Mutations in an Antibody Fv Facing a DUF5615 Domain Protein

Target, a DUF5615 domain-containing protein from an unclassified Acidobacteriota: MKIKLDENLPFSLAIPLTGLGHDVHTTHEENLIGHADREIWESAQNESRFLITQDLDFSDLRQFSPGSHHGILLVRLHSPSRGNFAGRVVELFQTENVADWAGSFIVAAEREIRLLKTPLRPS
Starting antibody Fv, VH then VL: VH: EVQLVESGGGVVQPGGSLRLSCVASGFTVSDNIMNWVRQAPGKGLEWVAFVFQKGRYKYYAESVRGRFTISRDDSKNTVFLQMDSLRPEDTAIYYCAKLEIIYRPPGFALILLHWGQGTLVTVSS VL: QSALTQPASVSGSPGQSITISCTGTSSDIGDYNGVSWYRQHPGEAPKAIIFDVNKRPSGISNRFSGSKFGNTASLTISGLQAEDEADYYCAAFDWDDFILFGGGTKVTVL

This is the structural model for those sequences.
Amino acid sequence: MKIKLDENLPFSLAIPLTGLGHDVHTTHEENLIGHADREIWESAQNESRFLITQDLDFSDLRQFSPGSHHGILLVRLHSPSRGNFAGRVVELFQTENVADWAGSFIVAAEREIRLLKTPLRPS
Amino acid sequence: EVQLVESGGGVVQPGGSLRLSCVASGFTVSDNIMNWVRQAPGKGLEWVAFVFQKGRYKYYAESVRGRFTISRDDSKNTVFLQMDSLRPEDTAIYYCAKLEIIYRPPGFALILLHWGQGTLVTVSS
Amino acid sequence: QSALTQPASVSGSPGQSITISCTGTSSDIGDYNGVSWYRQHPGEAPKAIIFDVNKRPSGISNRFSGSKFGNTASLTISGLQAEDEADYYCAAFDWDDFILFGGGTKVTVL
């Protein structure tokens, strides 16, 4: 899977994801550190990449209609840390069929996953 | 068999430059995460730098950031460490090491399983 | 970068068991991250003896074992032998600083 990591995630998360066979881009690699969320989003869409983020602004589906993007994973934890986010992402990529997540909005918590699939027709 | 052979160490004055090489065999450098680890005389191990698979990402310890550059030549299966603005505290044996990733649910582990024999860098006035 | 904390030295008699501690933080040892241990005899490169807290690479004696509790990892050497006299380093992955080593522990066999 082609993946884009949001600037708030540890750069080191690219290590395990690349080891699992994914093509991972980070904000550090692309000189996007300190850029607005819109620029990171546009970079991911221009590169046809699945975006992994903890940014709540991506949770408003009105801005990110199903079928208008290459997929989003939003990780929301009760007691967030950089290690907890990274660990949860790696666990998800090891236990879930992430190829099915393309074009979908995924919300994950410590023990839960919600998959908002791309509709076949506009709602 | 995996082997790593470092070379390019020597004696240099403070402010000088030196380029280390690490020739790999038994695996493809561009498909792996390659590291430099150093050990000052009588001291412990200190991680210095790594380069991602295909060279897309490089990271450095704070003590060397801005002075050292890790790179590779995939046609020669070789990793380099360009060391500029050298200081006496950079005096160490420099090891090349291959990072192994061990996957196990729910996470992963990292190990430096394969090490070279090291090359000595001495920075003295 | 922070270093992991190890005792400077540990000693034991042949046949005894010794334990070396390695203390870090929640961002390294106290997370999903595995801990590895390296033995270094004088004049030699480090050699991995434990990875992912408690696993042994091929060819490593079962006298070496590891554990983790909270932010502290432990290496235990049972049936202590003369060849166990060496320096021992823990290492952990840290999401922010990548690879952290401990300061090293010199093991002396009495």

Every structure and every outcome in this talk was computed, not measured, so nothing here shows that any design really binds. Residues are numbered sequentially along each chain. VH and VL residues belong to the binder, and all others to the target.

The site was built mainly from two target helices. One ran through F11, S12, L13, A14, I15 and P16 to L20, and was largely hydrophobic. The other carried R82, G83, A86, G87, V90 and Q94. Beside them lay a strand, V24 to T26, with acidic D23 and E29 nearby. In the starting model, VL W95 sat across both helices, VL D96 paired with R82, and the VH CDR2 and CDR3 loops covered I15, P16 and the strand. Each candidate below was compared with the working design, meaning the best so far.

1. The first candidate carried two VH mutations, G to Y at position 107 and L to E at position 110, both in CDR-H3. G107 gave a backbone hydrogen bond to Q94, while L110 only grazed I15. In silico, the candidate performed level with the working design, which stayed unchanged. Y107 kept the backbone bond and E110 had no steady contact. A bond made by the backbone can outlast a change of side chain, which may be why so little moved.

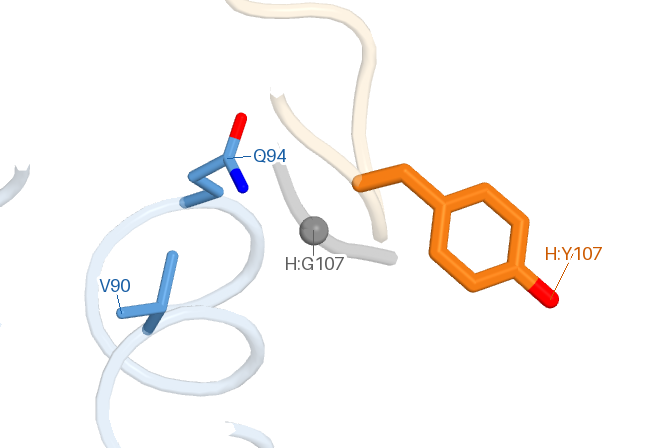
VH G107Y near V90 and Q94, with the old side chain in gray, the new one in orange and the target in blue. In every panel, a dashed line is a polar contact in that particular model; only those that persist from model to model count as bonds in the text.

2. Next came VH I to L at position 33, in CDR-H1, with VH Y to A at position 103, in CDR-H3. I33 touched I15 lightly. Y103 packed against P16, G19 and L20, and its side chain hydrogen-bonded to their backbone. The result was again level, and neither mutation was kept. L33 packed more firmly on I15, while A103 had only faint contact with G19 and L20. Perhaps the gain at 33 offset the loss at 103, but the pair was never separated.

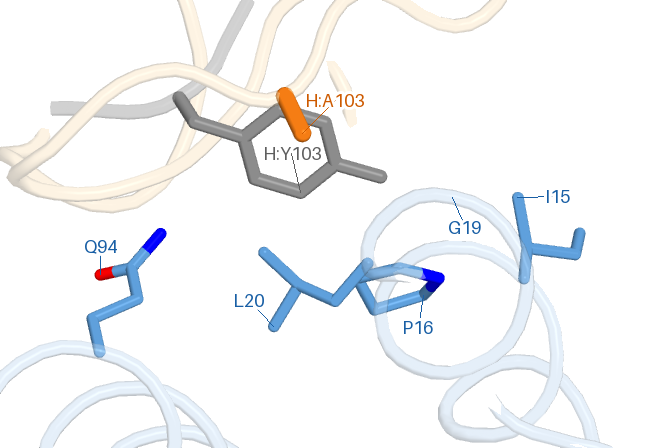
VH Y103A, shown with I15, P16, G19, L20 and Q94.

3. This candidate had one mutation, VL Y to E at position 32, in CDR-L1, where the tyrosine packed on G87. It neither outperformed nor underperformed the working design, and Y32 stayed. E32 made no steady contact, and VL F93 and F98 lost some of theirs. VH R56 gained a salt bridge with E29. The tyrosine's contact was probably a minor one.

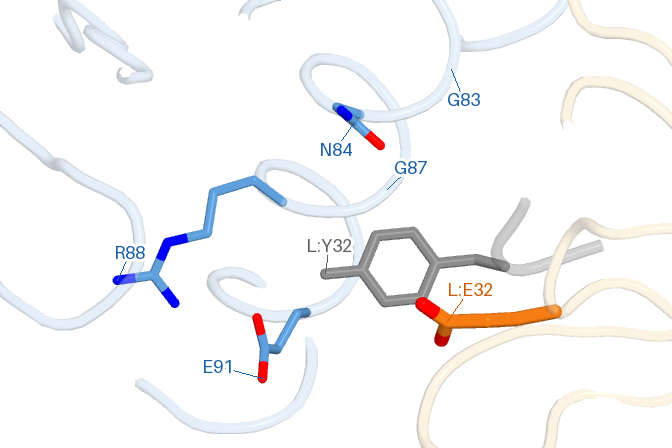
VL Y32E, with G83, N84, G87, R88 and E91 of the target.

4. VH G to S at position 55, in CDR-H2, altered a residue with no steady target contact. The candidate outperformed the working design in silico, and S55 was carried forward. Yet the serine made no steady contact either, and R56 lost its salt bridge with D23. The contacts do not explain this gain.

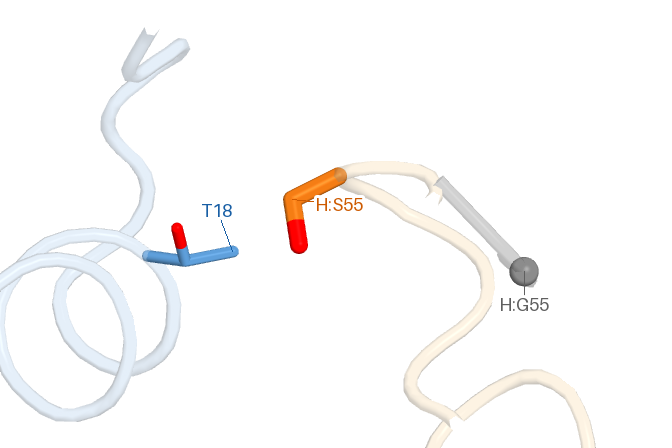
VH G55S near T18, with the old binder laid onto the new pose.

5. Two VH mutations followed: K to E at position 54, in CDR-H2, and Y to F at position 103. K54 brushed T18. Y103 packed on P16, G19, L20 and Q94, with a side-chain hydrogen bond to the backbone of P16. Together they outperformed the working design, and both were carried forward. E54 had no steady contact. F103 lost the hydrogen bond but still packed on P16, G19 and L20, which suggests that an aromatic ring without the hydroxyl was adequate there. How much each mutation contributed is unknown.

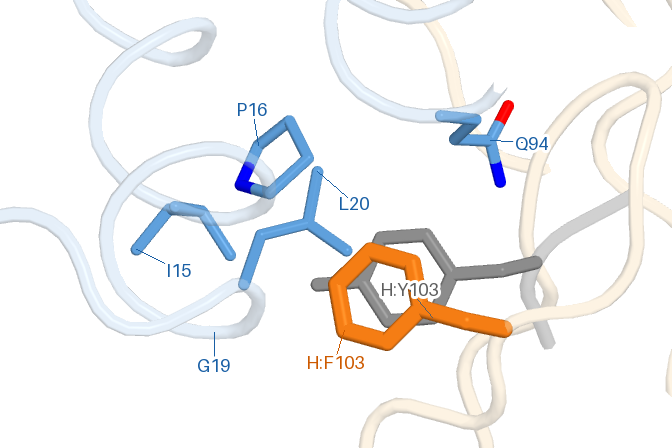
VH Y103F beside I15, P16, G19, L20 and Q94.

6. VH P to L at position 106, in CDR-H3, was tried alone. P106 had just a light contact with Q94. The candidate came out even with the working design, so the proline stayed. L106 packed on E91, and the backbone of R104 gained a hydrogen bond to Q94. A greasy leucine against a charged glutamate is a modest match, which may be why the new contact brought no predicted benefit.

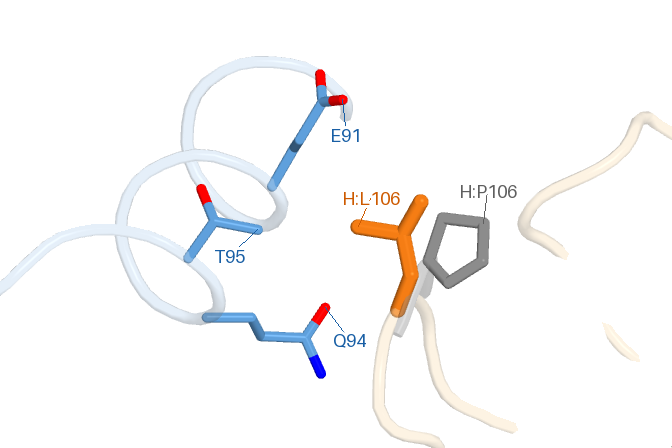
VH P106L, with E91, Q94 and T95 drawn.

7. The same P to L at VH position 106 then appeared with VH F to L at position 52, in CDR-H2. F52 packed on I15 and T18. Performance in silico was unchanged, and neither mutation was adopted. L52 packed on A14 instead, L106 again met E91, and Y57 exchanged its V24 contacts for ones with H25 and E30. Leucine is smaller than phenylalanine but still hydrophobic, so it plausibly remained at home beside this helix.

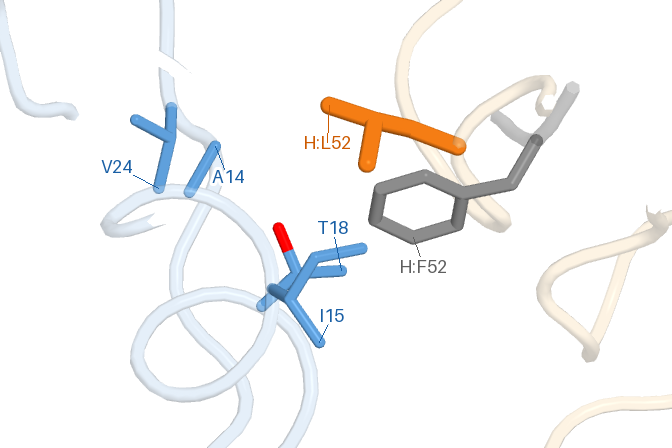
VH F52L among A14, I15, T18 and V24.

8. VH Y to E at position 57, in CDR-H2, replaced a tyrosine that packed on V24 and whose side chain hydrogen-bonded to the backbone of V24 and H25. This candidate underperformed in silico, and Y57 was retained. E57 did hydrogen-bond to T26, but it also packed on H25 and E29, and R56 lost its contacts with H25. Placing one negative charge against another, at E29, is a likely part of the cost.

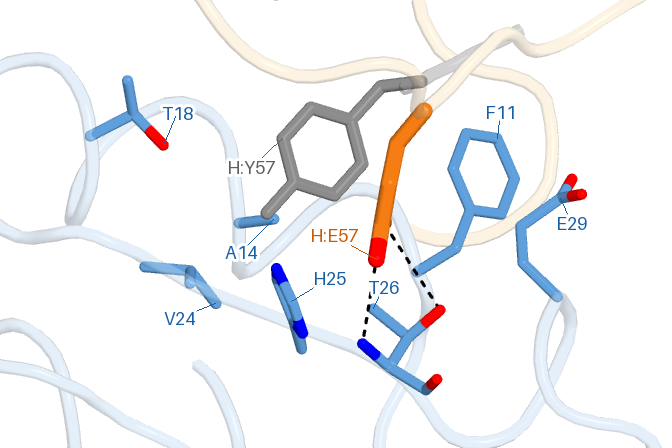
VH Y57E, shown with F11, A14, T18, V24, H25, T26 and E29.

9. Here VH I to T at position 33 was joined by VH R to K at position 104, in CDR-H3. I33 packed on I15, and R104 skimmed Q94. The pair underperformed, and the working design stood. T33 made no steady contact, whereas K104 touched Q94 much as before. Threonine is smaller and more polar than isoleucine, so the loss at I15 is a reasonable suspect, though not an isolated one.

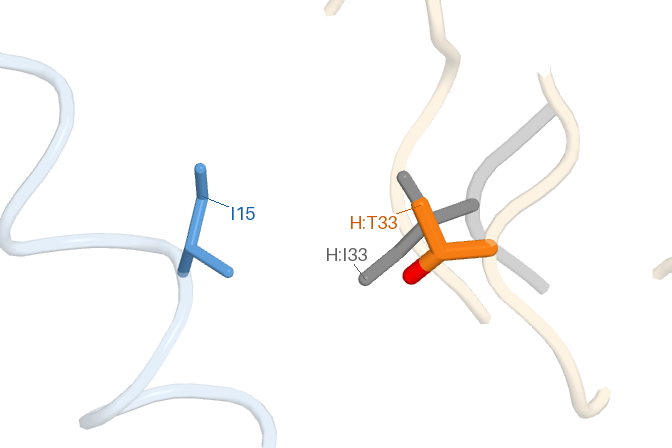
VH I33T facing I15.

10. VH R to A at position 56 was paired with VH F to L at position 103. R56 hydrogen-bonded to H25 and packed on it, though it also sat near the like-charged R49. F103 packed on P16, G19 and L20. The candidate underperformed, and both original residues remained. A56 reached nothing steadily, while L103 kept all three of its neighbors. That points toward the lost arginine, but the ring at 103 had gone too.

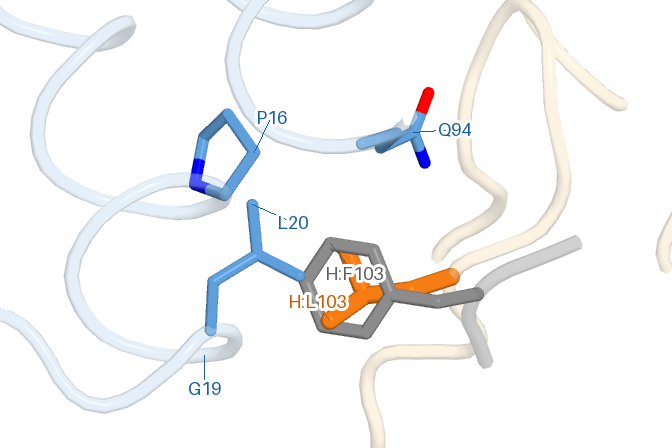
VH F103L against P16, G19, L20 and Q94.

11. Two familiar VH mutations now came together: F to L at position 52 and Y to E at position 57. F52 packed on I15 and T18, and Y57 held V24 and H25. This time the candidate outperformed the working design, and both were carried forward. L52 packed on A14 and T18. E57 packed on H25 and hydrogen-bonded to T26, without the earlier E29 contact. W47, Y59 and L99 of VH gained contacts with F11, T26 and I15. Less charge repulsion may have helped, but the credit belongs to the pair.

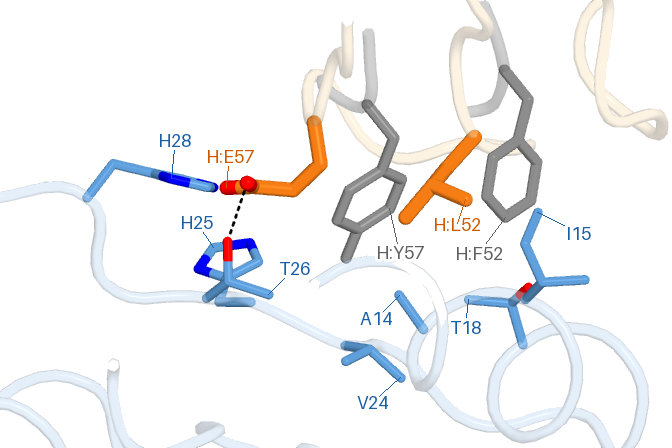
VH F52L and Y57E, with A14, I15, T18, V24, H25, T26 and H28.

12. VL D to N at position 96, in CDR-L3, changed the residue that formed a salt bridge with R82. On its own, this mutation underperformed by a wide margin, and D96 stayed. N96 still hydrogen-bonded to R82 and packed on it. What it lacked was the negative charge, the likeliest reason for the fall.

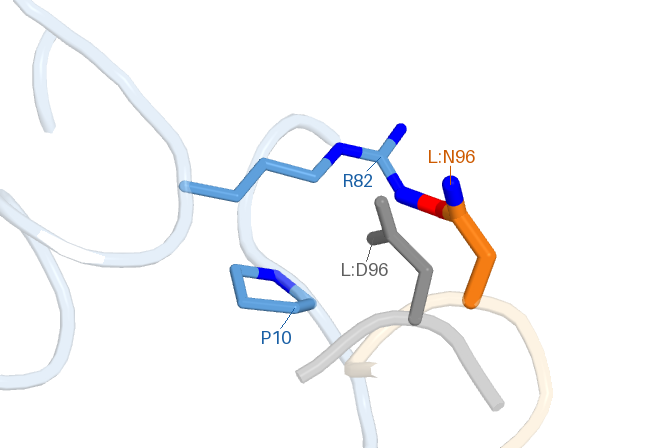
VL D96N near P10 and R82.

13. VH I to V at position 101, in CDR-H3, arrived with another P to L at VH position 106. I101 packed on I15, and P106 had no steady contact. The outcome was a tie, and the working design did not change. V101 touched I15 and P16 only lightly, and L106 had faint contacts with E91, Q94 and T95. Valine is a little smaller but equally greasy, which could explain the tolerance.

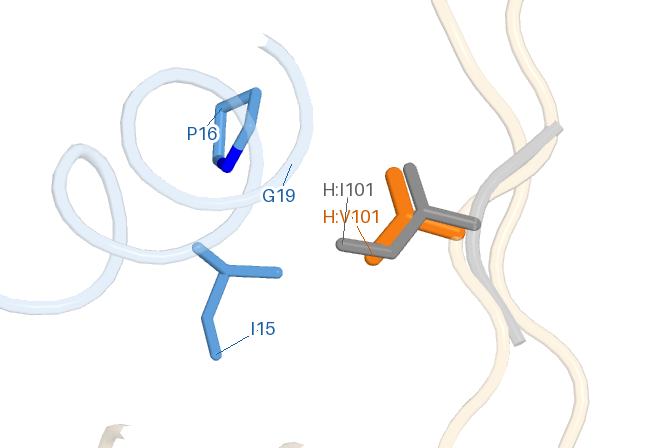
VH I101V with I15, P16 and G19.

14. VH S to N at position 55 was combined with VL F to Y at position 98, in CDR-L3. S55 lightly touched V24 and H25, while F98 packed on F11 and I15. The candidate underperformed heavily, and neither mutation was kept. N55 had no steady contact. Y98 packed on S12 and I15 but lost F11, as did VH W47 and F50. An added hydroxyl may suit this greasy patch poorly, although N55 could share the blame.

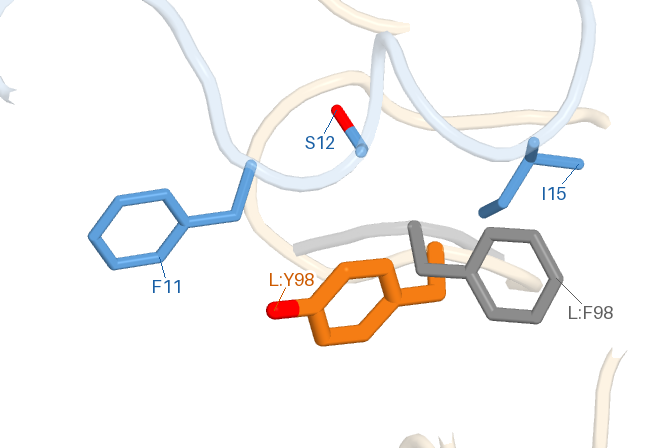
VL F98Y beside F11, S12 and I15.

15. VH R to K at position 104 returned, now with VL V to A at position 35, in CDR-L1. R104 skimmed Q94, and V35 had no steady target contact. In silico the candidate matched the working design without passing it, so neither mutation was adopted. K104 made a backbone hydrogen bond to Q94, and A35 touched nothing steadily. Lysine keeps arginine's positive charge, so a small effect is unsurprising.

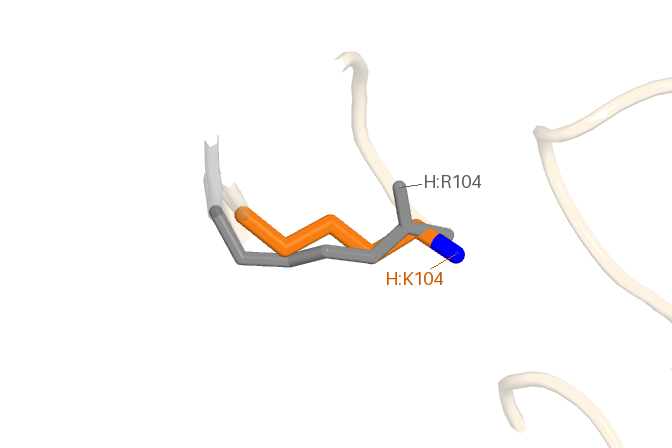
VH R104K, where no target residue lies close enough to be drawn.

That left the candidate with L52 and E57 as the overall best. It carried five VH mutations: F52L, K54E, G55S, Y57E and Y103F. It far outperformed the starting design in silico, though its modelled interface was only moderately confident.

Final design, VH then VL: VH: EVQLVESGGGVVQPGGSLRLSCVASGFTVSDNIMNWVRQAPGKGLEWVAFVLQESREKYYAESVRGRFTISRDDSKNTVFLQMDSLRPEDTAIYYCAKLEIIFRPPGFALILLHWGQGTLVTVSS VL: QSALTQPASVSGSPGQSITISCTGTSSDIGDYNGVSWYRQHPGEAPKAIIFDVNKRPSGISNRFSGSKFGNTASLTISGLQAEDEADYYCAAFDWDDFILFGGGTKVTVL

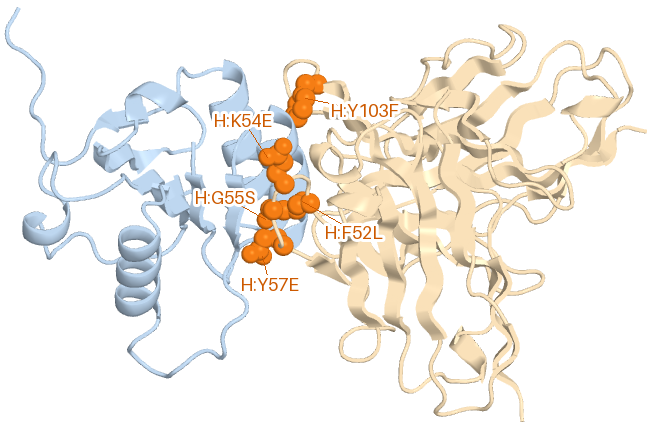
The whole final complex, with the target in pale blue, the binder in pale orange and the side chains that differ from the start as orange spheres.

So what does this target want from a binder? The predictions favor a negative charge at VL 96 to face R82, and this is the clearest lesson, because asparagine failed there alone. They favor hydrophobic side chains around F11, A14, I15 and P16, supplied by VH 33, 50, 52, 101 and 103 and by VL 93, 95 and 98. Leucine served at VH 52 and valine was tolerated at VH 101, each tested only in company. Threonine at VH 33 and tyrosine at VL 98 are best avoided, with the same caution.

At VH 103, phenylalanine is favored, while the evidence on alanine and leucine is mixed with other changes. Near the strand, glutamate at VH 57 looked useful only alongside leucine at VH 52, and it should stay clear of E29. Serine at VH 55 was favored for reasons the contacts do not show. Leucine at VH 106 never helped, alone or in pairs, so contact with E91 seems a poor thing to chase.